# Redesigning a nanobody against a cyprinid death domain

The target was a death domain-containing protein from Cyprinidae.

Target sequence: MDEIAAKLGSQWKTLADHLEMSEKEIRVIESDSEDVELQAKMLLVAWQDREGPQATMESLVTALNSAGFNNITEGLNEFTVAFVAW

Starting nanobody, numbered sequentially along the chain: QVQLVESGGGLVQTGGSLRLSCAASGRTSSINVMGWFRQAPGKEREFVSSIIWRNGVTFYANSVKGRFTISRDNAKNTVYLQMNSLKAEDTAVYYCAARVSDGLQFVNEKNFDYWGQGTQVTVSS

Predicted structure:
């Protein structure tokens, strides 16, 4: 989660639009912090809460690729899963 | 109602370490987020770190990332702040805070409902 948030940075709203996050949710995230990495992490938390059991690394990678963030997903999915275990 | 009691503050030299604790009591089952804020003399209170109670996801201010670690003990309803590589600029009163409302607010102090009395941390050269 942290690696993705850091790499998204200021582009987190592009992913938010692709994930169909509401304008209200986006404004709440923006009002809570001005730090774009924290905002990106808040987006990922909101997505995880919405999807519940369907919030898998595979589904997140699919969404990132669909939104044009292939640069973020290269080599990421296996490491992120193994990192929780490490 | 929720009561928060901080402990672990003190005097430490630059480069040293200190661990703060915050014990929650009362209606602790209603807590959604716990966090740490700090206020240096003459400055506004600023966000340090927070943790989402249900899943353990953490947030850090850039100024402390890599040096401070927030953690929790669910059985004791206690949150900790491990502070390493301390600098003079970390000198402040550290406040524990808790949020009981639902939502996506994890960082801004205006959204935290309960506050401790604060514990002084002083970093000297």
């Amino acid at each position: 989660m942290d690696e993705i948030a850091a790499k998204l940075g200021s582009q987190w709203k592009t992913l938010a639009d692709h994930l169909e996050m509401s304008e209200k949710e986006i404004r709440v995230i923006e009002s809570d912090s001005e730090d774009v990495e924290l905002q990106a992490k808040m987006l990922l938390v909101a997505w995880q809460d919405r999807e519940g059991p369907q919030a898998t690394m595979e589904s997140l990678v699919t969404a990132l690729n669909s939104a044009g963030f292939n640069n973020i997903t290269e080599g990421l999915n296996e490491f992120t899963v193994a990192f929780v275990a490490w | 109602q929720v009561q928060l009691v901080e402990s672990g503050g003190g005097l430490v030299q630059t480069g040293g370490s200190l661990r703060l604790s915050c014990a929650a009591s009362g209606r602790t089952s209603s807590i959604n987020v716990m966090g740490w804020f700090r206020q240096a003399p003459g400055k506004e209170r600023e966000f340090v770190s927070s943790i989402i109670w249900r899943n353990g996801v953490t947030f850090y201010a850039n100024s402390v990332k890599g040096r401070f670690t927030i953690s929790r003990d669910n059985a004791k309803n206690t949150v900790y702040l491990q502070m390493n590589s301390l600098k003079a600029e970390d000198t402040a009163v550290y406040y524990c805070a808790a949020r009981v409302s639902d939502g996506l607010q994890f960082v801004n102090e205006k959204n935290f409902d309960y506050w401790g009395q604060g514990t002084q941390v002083t970093v000297s050269s």

All structures and binding outcomes here were computed, not measured.

## The CDR2 and CDR3 loops

Step 1 put phenylalanine in place of Leu104 and alanine in place of Val107, both in the binder's CDR3, and ranked about level with the starting design. The leucine had touched the target's Ile29 and Ala46, whereas the ring reached Val45, Ala46 and Asp49. Alanine kept a backbone hydrogen bond to the target's Asp32 but lost valine's packing against Ser33, Leu38 and Met42. The binder's Phe47 newly met the target's Leu38, so gains may have offset losses. The starting design remained the incumbent, the best so far.

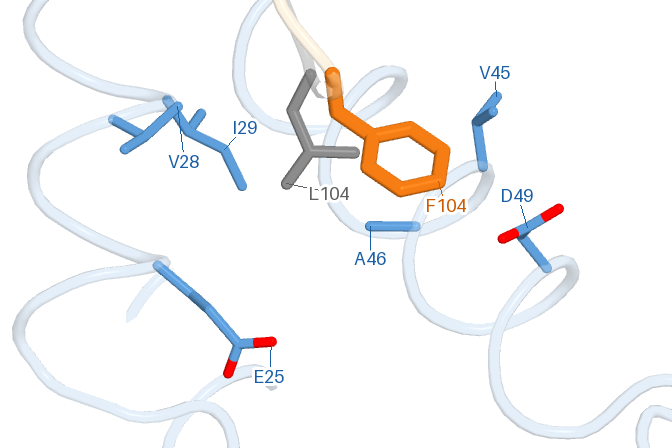
Phenylalanine in place of Leu104 near the target's Ile29, Val45, Ala46 and Asp49, with the old side chain gray, the new one orange and target residues blue. These views use one predicted model apiece and draw its polar contacts as dashes; the text goes by what most predictions agree on, which may be fewer bonds.

Step 2, with tryptophan in place of Phe59 in CDR2 and arginine in place of Gln105 in CDR3, scored far below the incumbent. Phe59 had rested on the target's helical Leu38, Lys41 and Met42, and Gln105 on Val28 and Asp32. Either larger side chain might have crowded its site, but the variant could not be placed reliably.

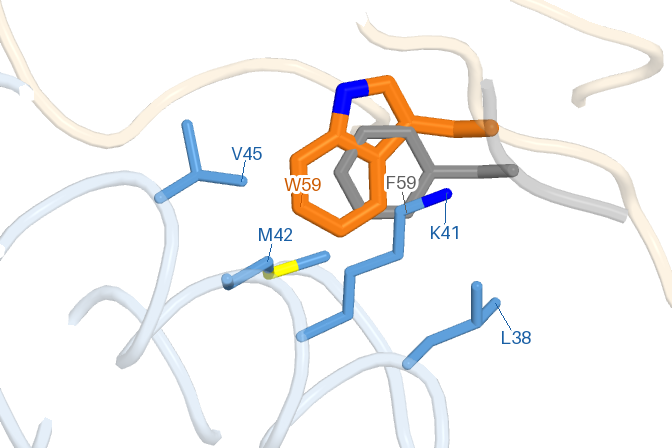
Tryptophan in place of Phe59, beside the target's Leu38, Lys41 and Met42.

Step 3 brought threonine in place of Val57 and serine in place of Thr58, both in CDR2, and left the ranking essentially unchanged. Residue 57 only grazed the target before and after. Residue 58 still bonded to the target's Lys41 through its backbone, which serine supplied equally well.

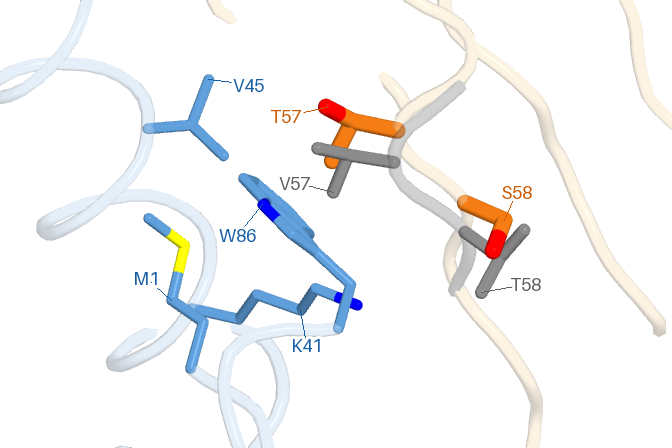
Threonine in place of Val57 and serine in place of Thr58, near the target's Lys41 and Val45.

## Around the target's Met42 and Asp32

In step 4, glutamine in place of Phe59, lysine in place of Phe106 and glutamine in place of Val107 were predicted to weaken binding greatly. All three original residues had packed against the target's Met42. No dependable complex emerged, plausibly because polar groups suited this nonpolar surface poorly.

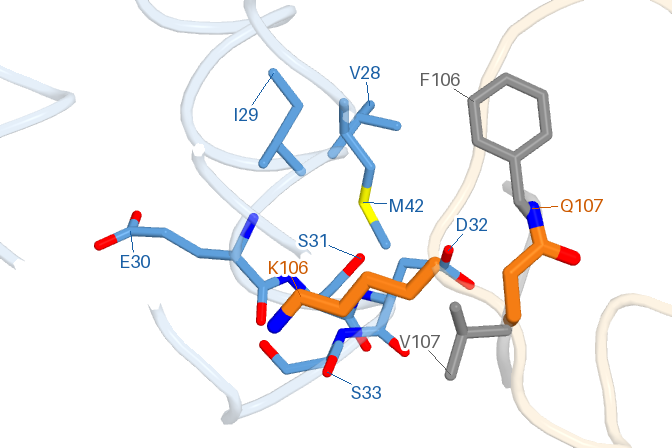
Lysine in place of Phe106 and glutamine in place of Val107, laid onto the incumbent's pose near the target's Asp32 and Met42.

Step 5 combined lysine in place of Ile52 in CDR2 with phenylalanine in place of Asn108 in CDR3, and ranked far worse. Ile52 had touched the target's Val45, while Asn108 had hydrogen-bonded to Ser31 and Asp32. The pose became uncertain, and either a charge beside the valine or a bulky ring beside the aspartate could have been responsible.

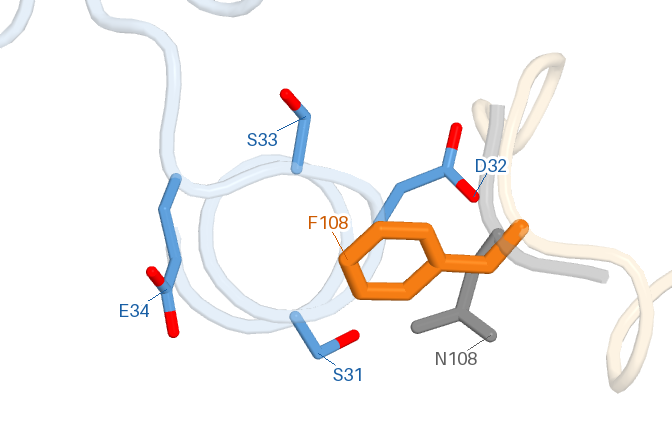
Phenylalanine in place of Asn108, beside the target's Ser31 and Asp32.

With isoleucine in place of Phe59 and glycine in place of Leu104, step 6 was expected to reduce affinity sharply. It gave no trustworthy pose. Isoleucine was hydrophobic but lacked the flat ring that had covered the target's Leu38, Lys41 and Met42, and glycine may also have loosened CDR3.

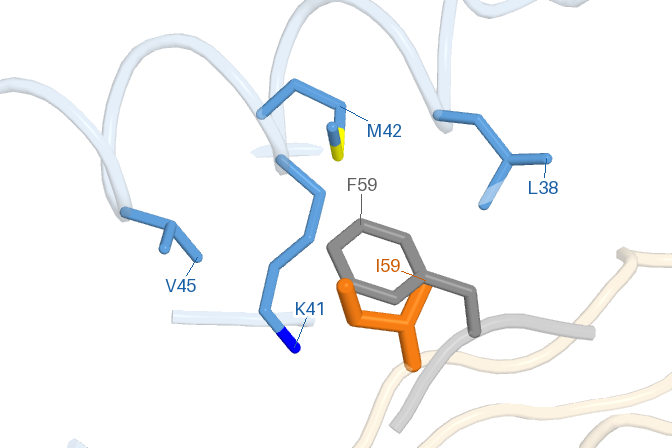
Isoleucine in place of Phe59, near the target's Leu38, Lys41 and Met42.

Step 7, arginine in place of Thr58 and aspartate in place of Asn108, scored about even with the incumbent. The bond to the target's Ser31 disappeared, but the backbone bonds to its Lys41 and Asp32 survived, and the binder's Val107 gained packing on Asp32. Both swaps put like charges near one another, so the tolerance suggested that these positions worked mainly through the backbone.

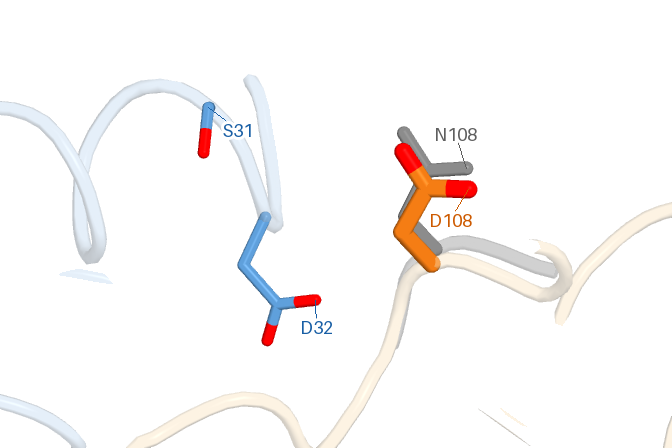
Aspartate in place of Asn108, beside the target's Ser31 and Asp32.

## The helix bearing the target's Val45 and Asp49

Step 8 placed proline in place of Ile52, methionine in place of Arg54 and serine in place of Thr58, all in CDR2, and ranked worse. Ile52's packing on the target's Val45 and Arg54's salt bridge to Asp49 both vanished, although the binder's Val57 and Phe59 now reached Val45. Serine had been tolerated in step 3, which pointed toward the other two swaps.

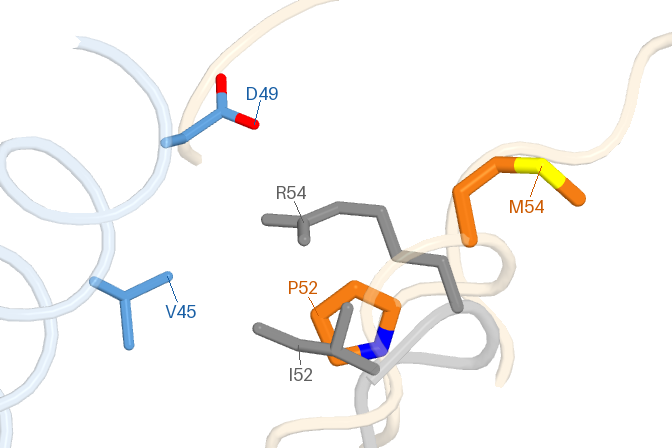
Methionine in place of Arg54 and proline in place of Ile52, near the target's Val45 and Asp49.

In step 9, isoleucine in place of Val57 and tyrosine in place of Phe106 were predicted to strengthen binding, and the variant became the incumbent. Isoleucine, one carbon larger, packed on the target's Val45, which valine had only brushed. Tyrosine kept phenylalanine's contacts with the target's Asp32, Met42 and Val45, and the binder's Leu104 gained one with Glu25. Better nonpolar packing was a plausible explanation, though neither swap was tested alone.

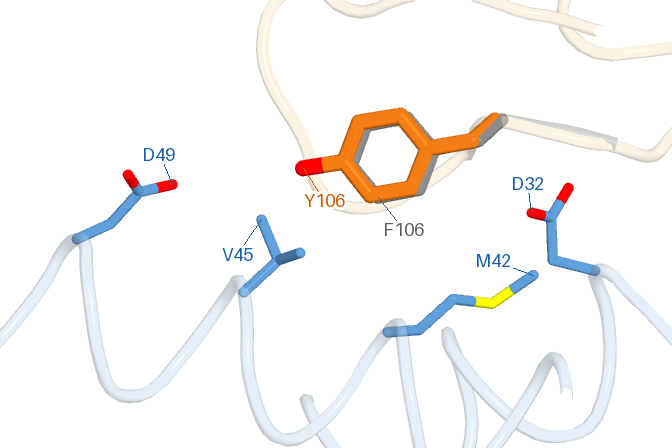
Tyrosine in place of Phe106, among the target's Asp32, Met42, Val45 and Asp49.

Step 10, lysine in place of Phe59 and methionine in place of Leu104, scored far below the new incumbent and yielded no credible pose. Methionine preserved the greasy character of a leucine that had touched the target's Glu25, Ile29 and Ala46. Lysine seemed the likelier problem, exchanging a ring for a positive charge beside the target's Lys41.

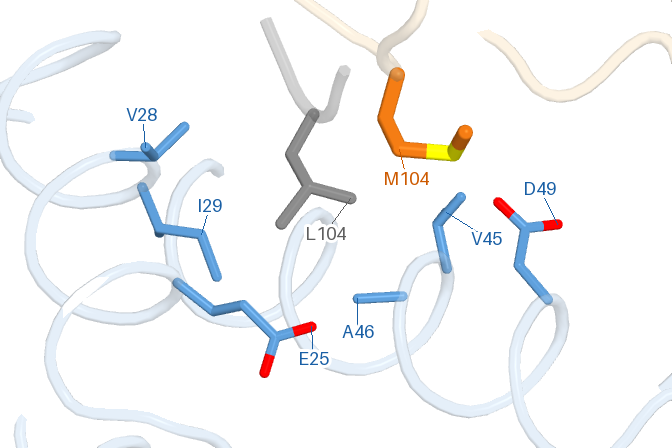
Methionine in place of Leu104, laid onto the incumbent's pose near the target's Glu25, Ile29 and Ala46.

Alanine in place of Asn55 in CDR2 and arginine in place of Phe59 made up step 11, which ranked far worse. Asn55 had scarcely reached the target's Gln48, so the loss of a reliable pose more probably reflected the missing ring on Leu38 and Met42.

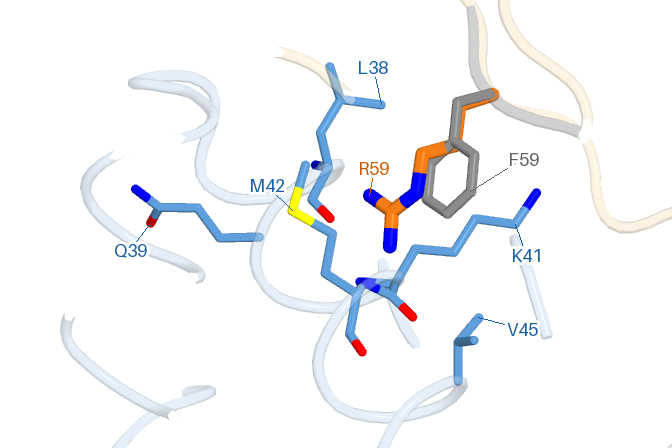
Arginine in place of Phe59, laid onto the incumbent's pose near the target's Leu38, Lys41 and Met42.

Step 12 introduced threonine in place of Ile52, lysine in place of Thr58 and phenylalanine in place of Tyr106, and was expected to reduce affinity. Residue 52 lost a faint contact with the target's Val45, while residues 58 and 106 kept their interactions. Such small contact changes did not explain the decline.

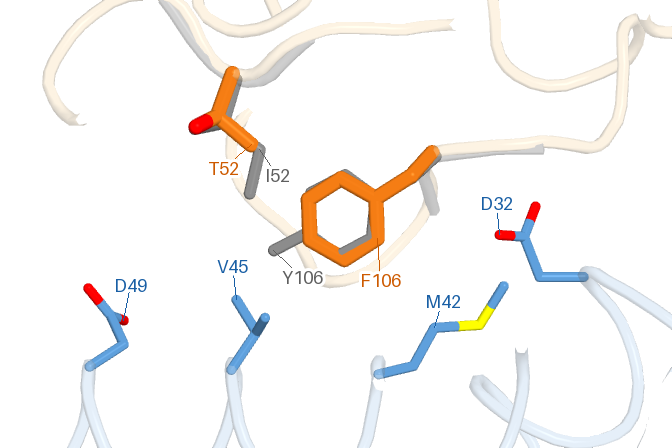
Phenylalanine in place of Tyr106 and threonine in place of Ile52, near the target's Met42 and Val45.

Step 13, tyrosine in place of Ile57 and threonine in place of Gln105, scored below the incumbent. Tyrosine reached beyond the target's Val45 to Met1, Gln48 and Trp86, while the shorter threonine kept Asp32 but lost Val28. That loss may have outweighed the wider contact, or the ring may have fitted awkwardly.

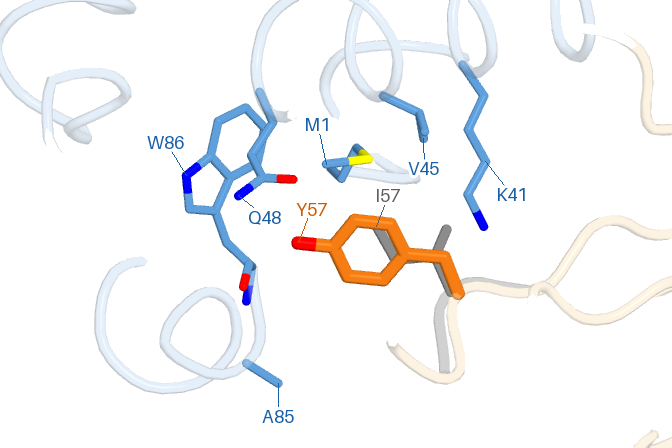
Tyrosine in place of Ile57, among the target's Met1, Val45, Gln48 and Trp86.

## The target's charged side chains and their neighbors

Step 14 put aspartate in place of Thr58, glutamate in place of Asp102 in CDR3 and alanine in place of Leu104; it ranked better and became the incumbent. Aspartate added a salt bridge to the backbone bond with the target's Lys41, despite lying near the like-charged Asp2. Residue 102 had no lasting contact in either form, and alanine gave up leucine's packing, merely grazing the target's Val28. The salt bridge was the most evident gain, though its effect was not isolated.

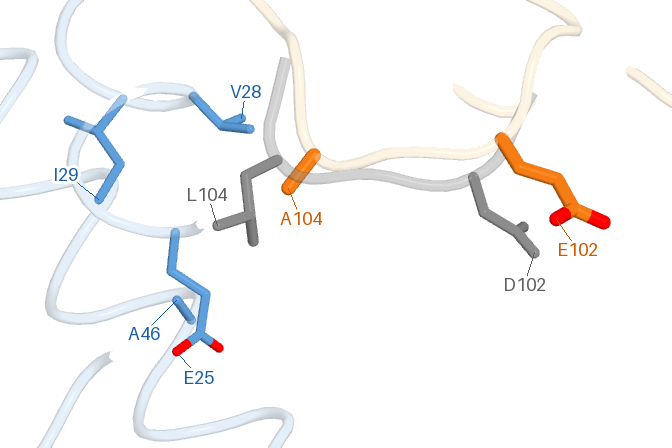
Alanine in place of Leu104 and glutamate in place of Asp102, with the target's Glu25, Val28, Ile29 and Ala46.

In step 15, isoleucine in place of Asn108 and valine in place of Asn111, both in CDR3, were expected to enhance affinity and were carried forward. Isoleucine retained the backbone bonds and packing with the target's Asp32, but valine lost Asn111's hydrogen bond to it. The binder's Tyr106 and Val107 also shed some packing. The contacts did not account for the improvement; the two beta-branched residues might have steadied the loop.

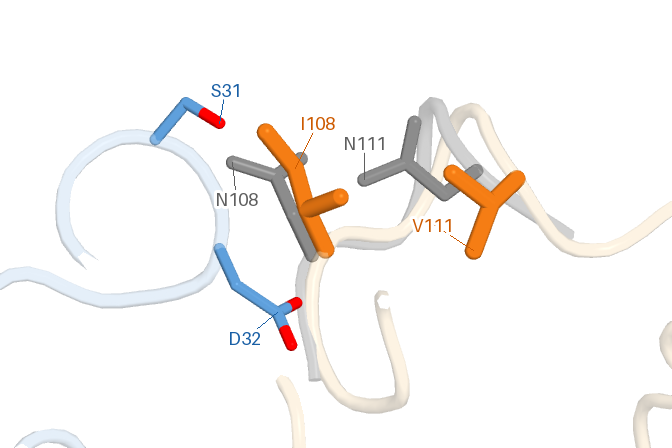
Isoleucine in place of Asn108 and valine in place of Asn111, near the target's Ser31 and Asp32.

Step 16, with tyrosine in place of Asn55, lysine in place of Phe59 and leucine in place of Ile108, was predicted to weaken binding severely. No convincing complex formed in the model. Added bulk near the target's Gln48 or altered branching beside Asp32 could have contributed, but the lysine echoed step 10.

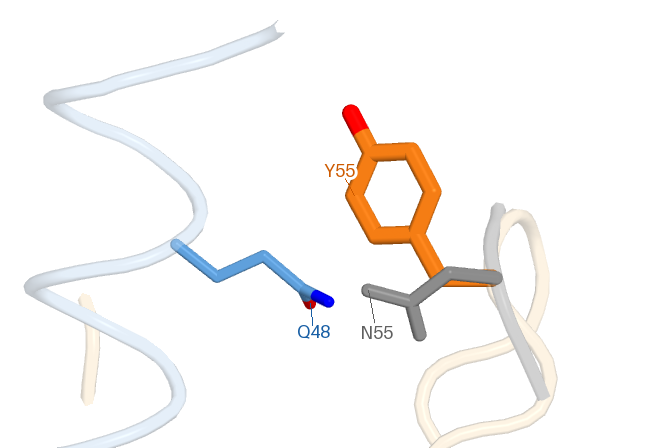
Tyrosine in place of Asn55, laid onto the incumbent's pose near the target's Gln48.

Lysine in place of Arg54 and glycine in place of Val107, in step 17, scored far below the incumbent and left the pose unresolved. Lysine kept the charge but lacked arginine's reach and forked tip for pairing with the target's Asp49. Glycine removed the side chain that had packed on Asp32 and Met42, and may have made the loop too flexible.

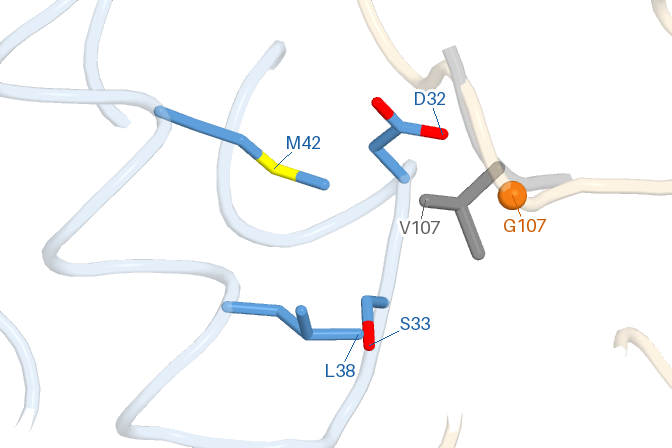
Glycine in place of Val107, laid onto the incumbent's pose near the target's Asp32 and Met42.

Step 18, leucine in place of Arg54 and valine in place of Asn55, ranked far worse, with no dependable pose. Leucine could not form a salt bridge with the target's Asp49. That loss probably mattered more than Asn55's glancing contact with Gln48, although asparagine may also have shaped the loop.

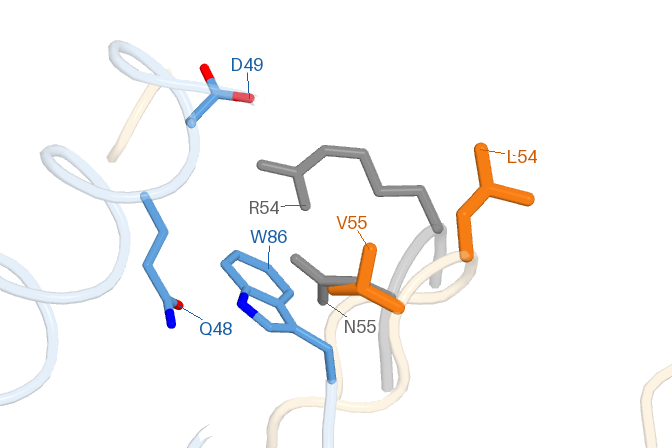
Leucine in place of Arg54 and valine in place of Asn55, near the target's Gln48 and Asp49.

## The whole interface

The best design came from step 15 and carried Ile57, Asp58, Glu102, Ala104, Tyr106, Ile108 and Val111. It ranked far better than the starting nanobody, and its predicted interface was moderately confident.

Final sequence: QVQLVESGGGLVQTGGSLRLSCAASGRTSSINVMGWFRQAPGKEREFVSSIIWRNGIDFYANSVKGRFTISRDNAKNTVYLQMNSLKAEDTAVYYCAARVSEGAQYVIEKVFDYWGQGTQVTVSS

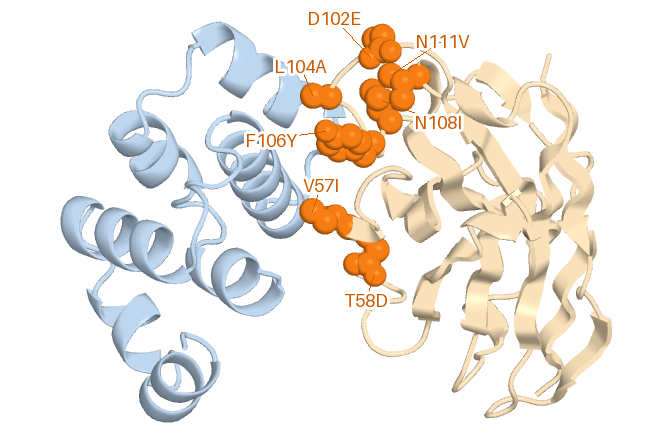
The final complex, with the target pale blue, the binder pale orange and side chains that differ from the start as orange spheres.

The predictions favored a nonpolar center flanked by complementary charges. In the binder, that meant phenylalanine at 59 against the target's Leu38, Lys41 and Met42, and isoleucine at 57 against Val45. Salt bridges joined the binder's Arg54, Asp58 and framework Lys65 to the target's Asp49, Lys41 and Glu37, respectively. In CDR3, an aromatic residue at 106, valine at 107 and isoleucine at 108 held the target's Asp32 through backbone bonds, while Gln105 met its Val28 and Ser31. Position 104 did not need a large side chain.

The predictions disfavored replacing the binder's Phe59, Arg54 or Ile52, and argued more tentatively against glycine in CDR3 or polar swaps at 106 and 107. Every such variant ranked lower, though each carried other swaps that could have shared the blame.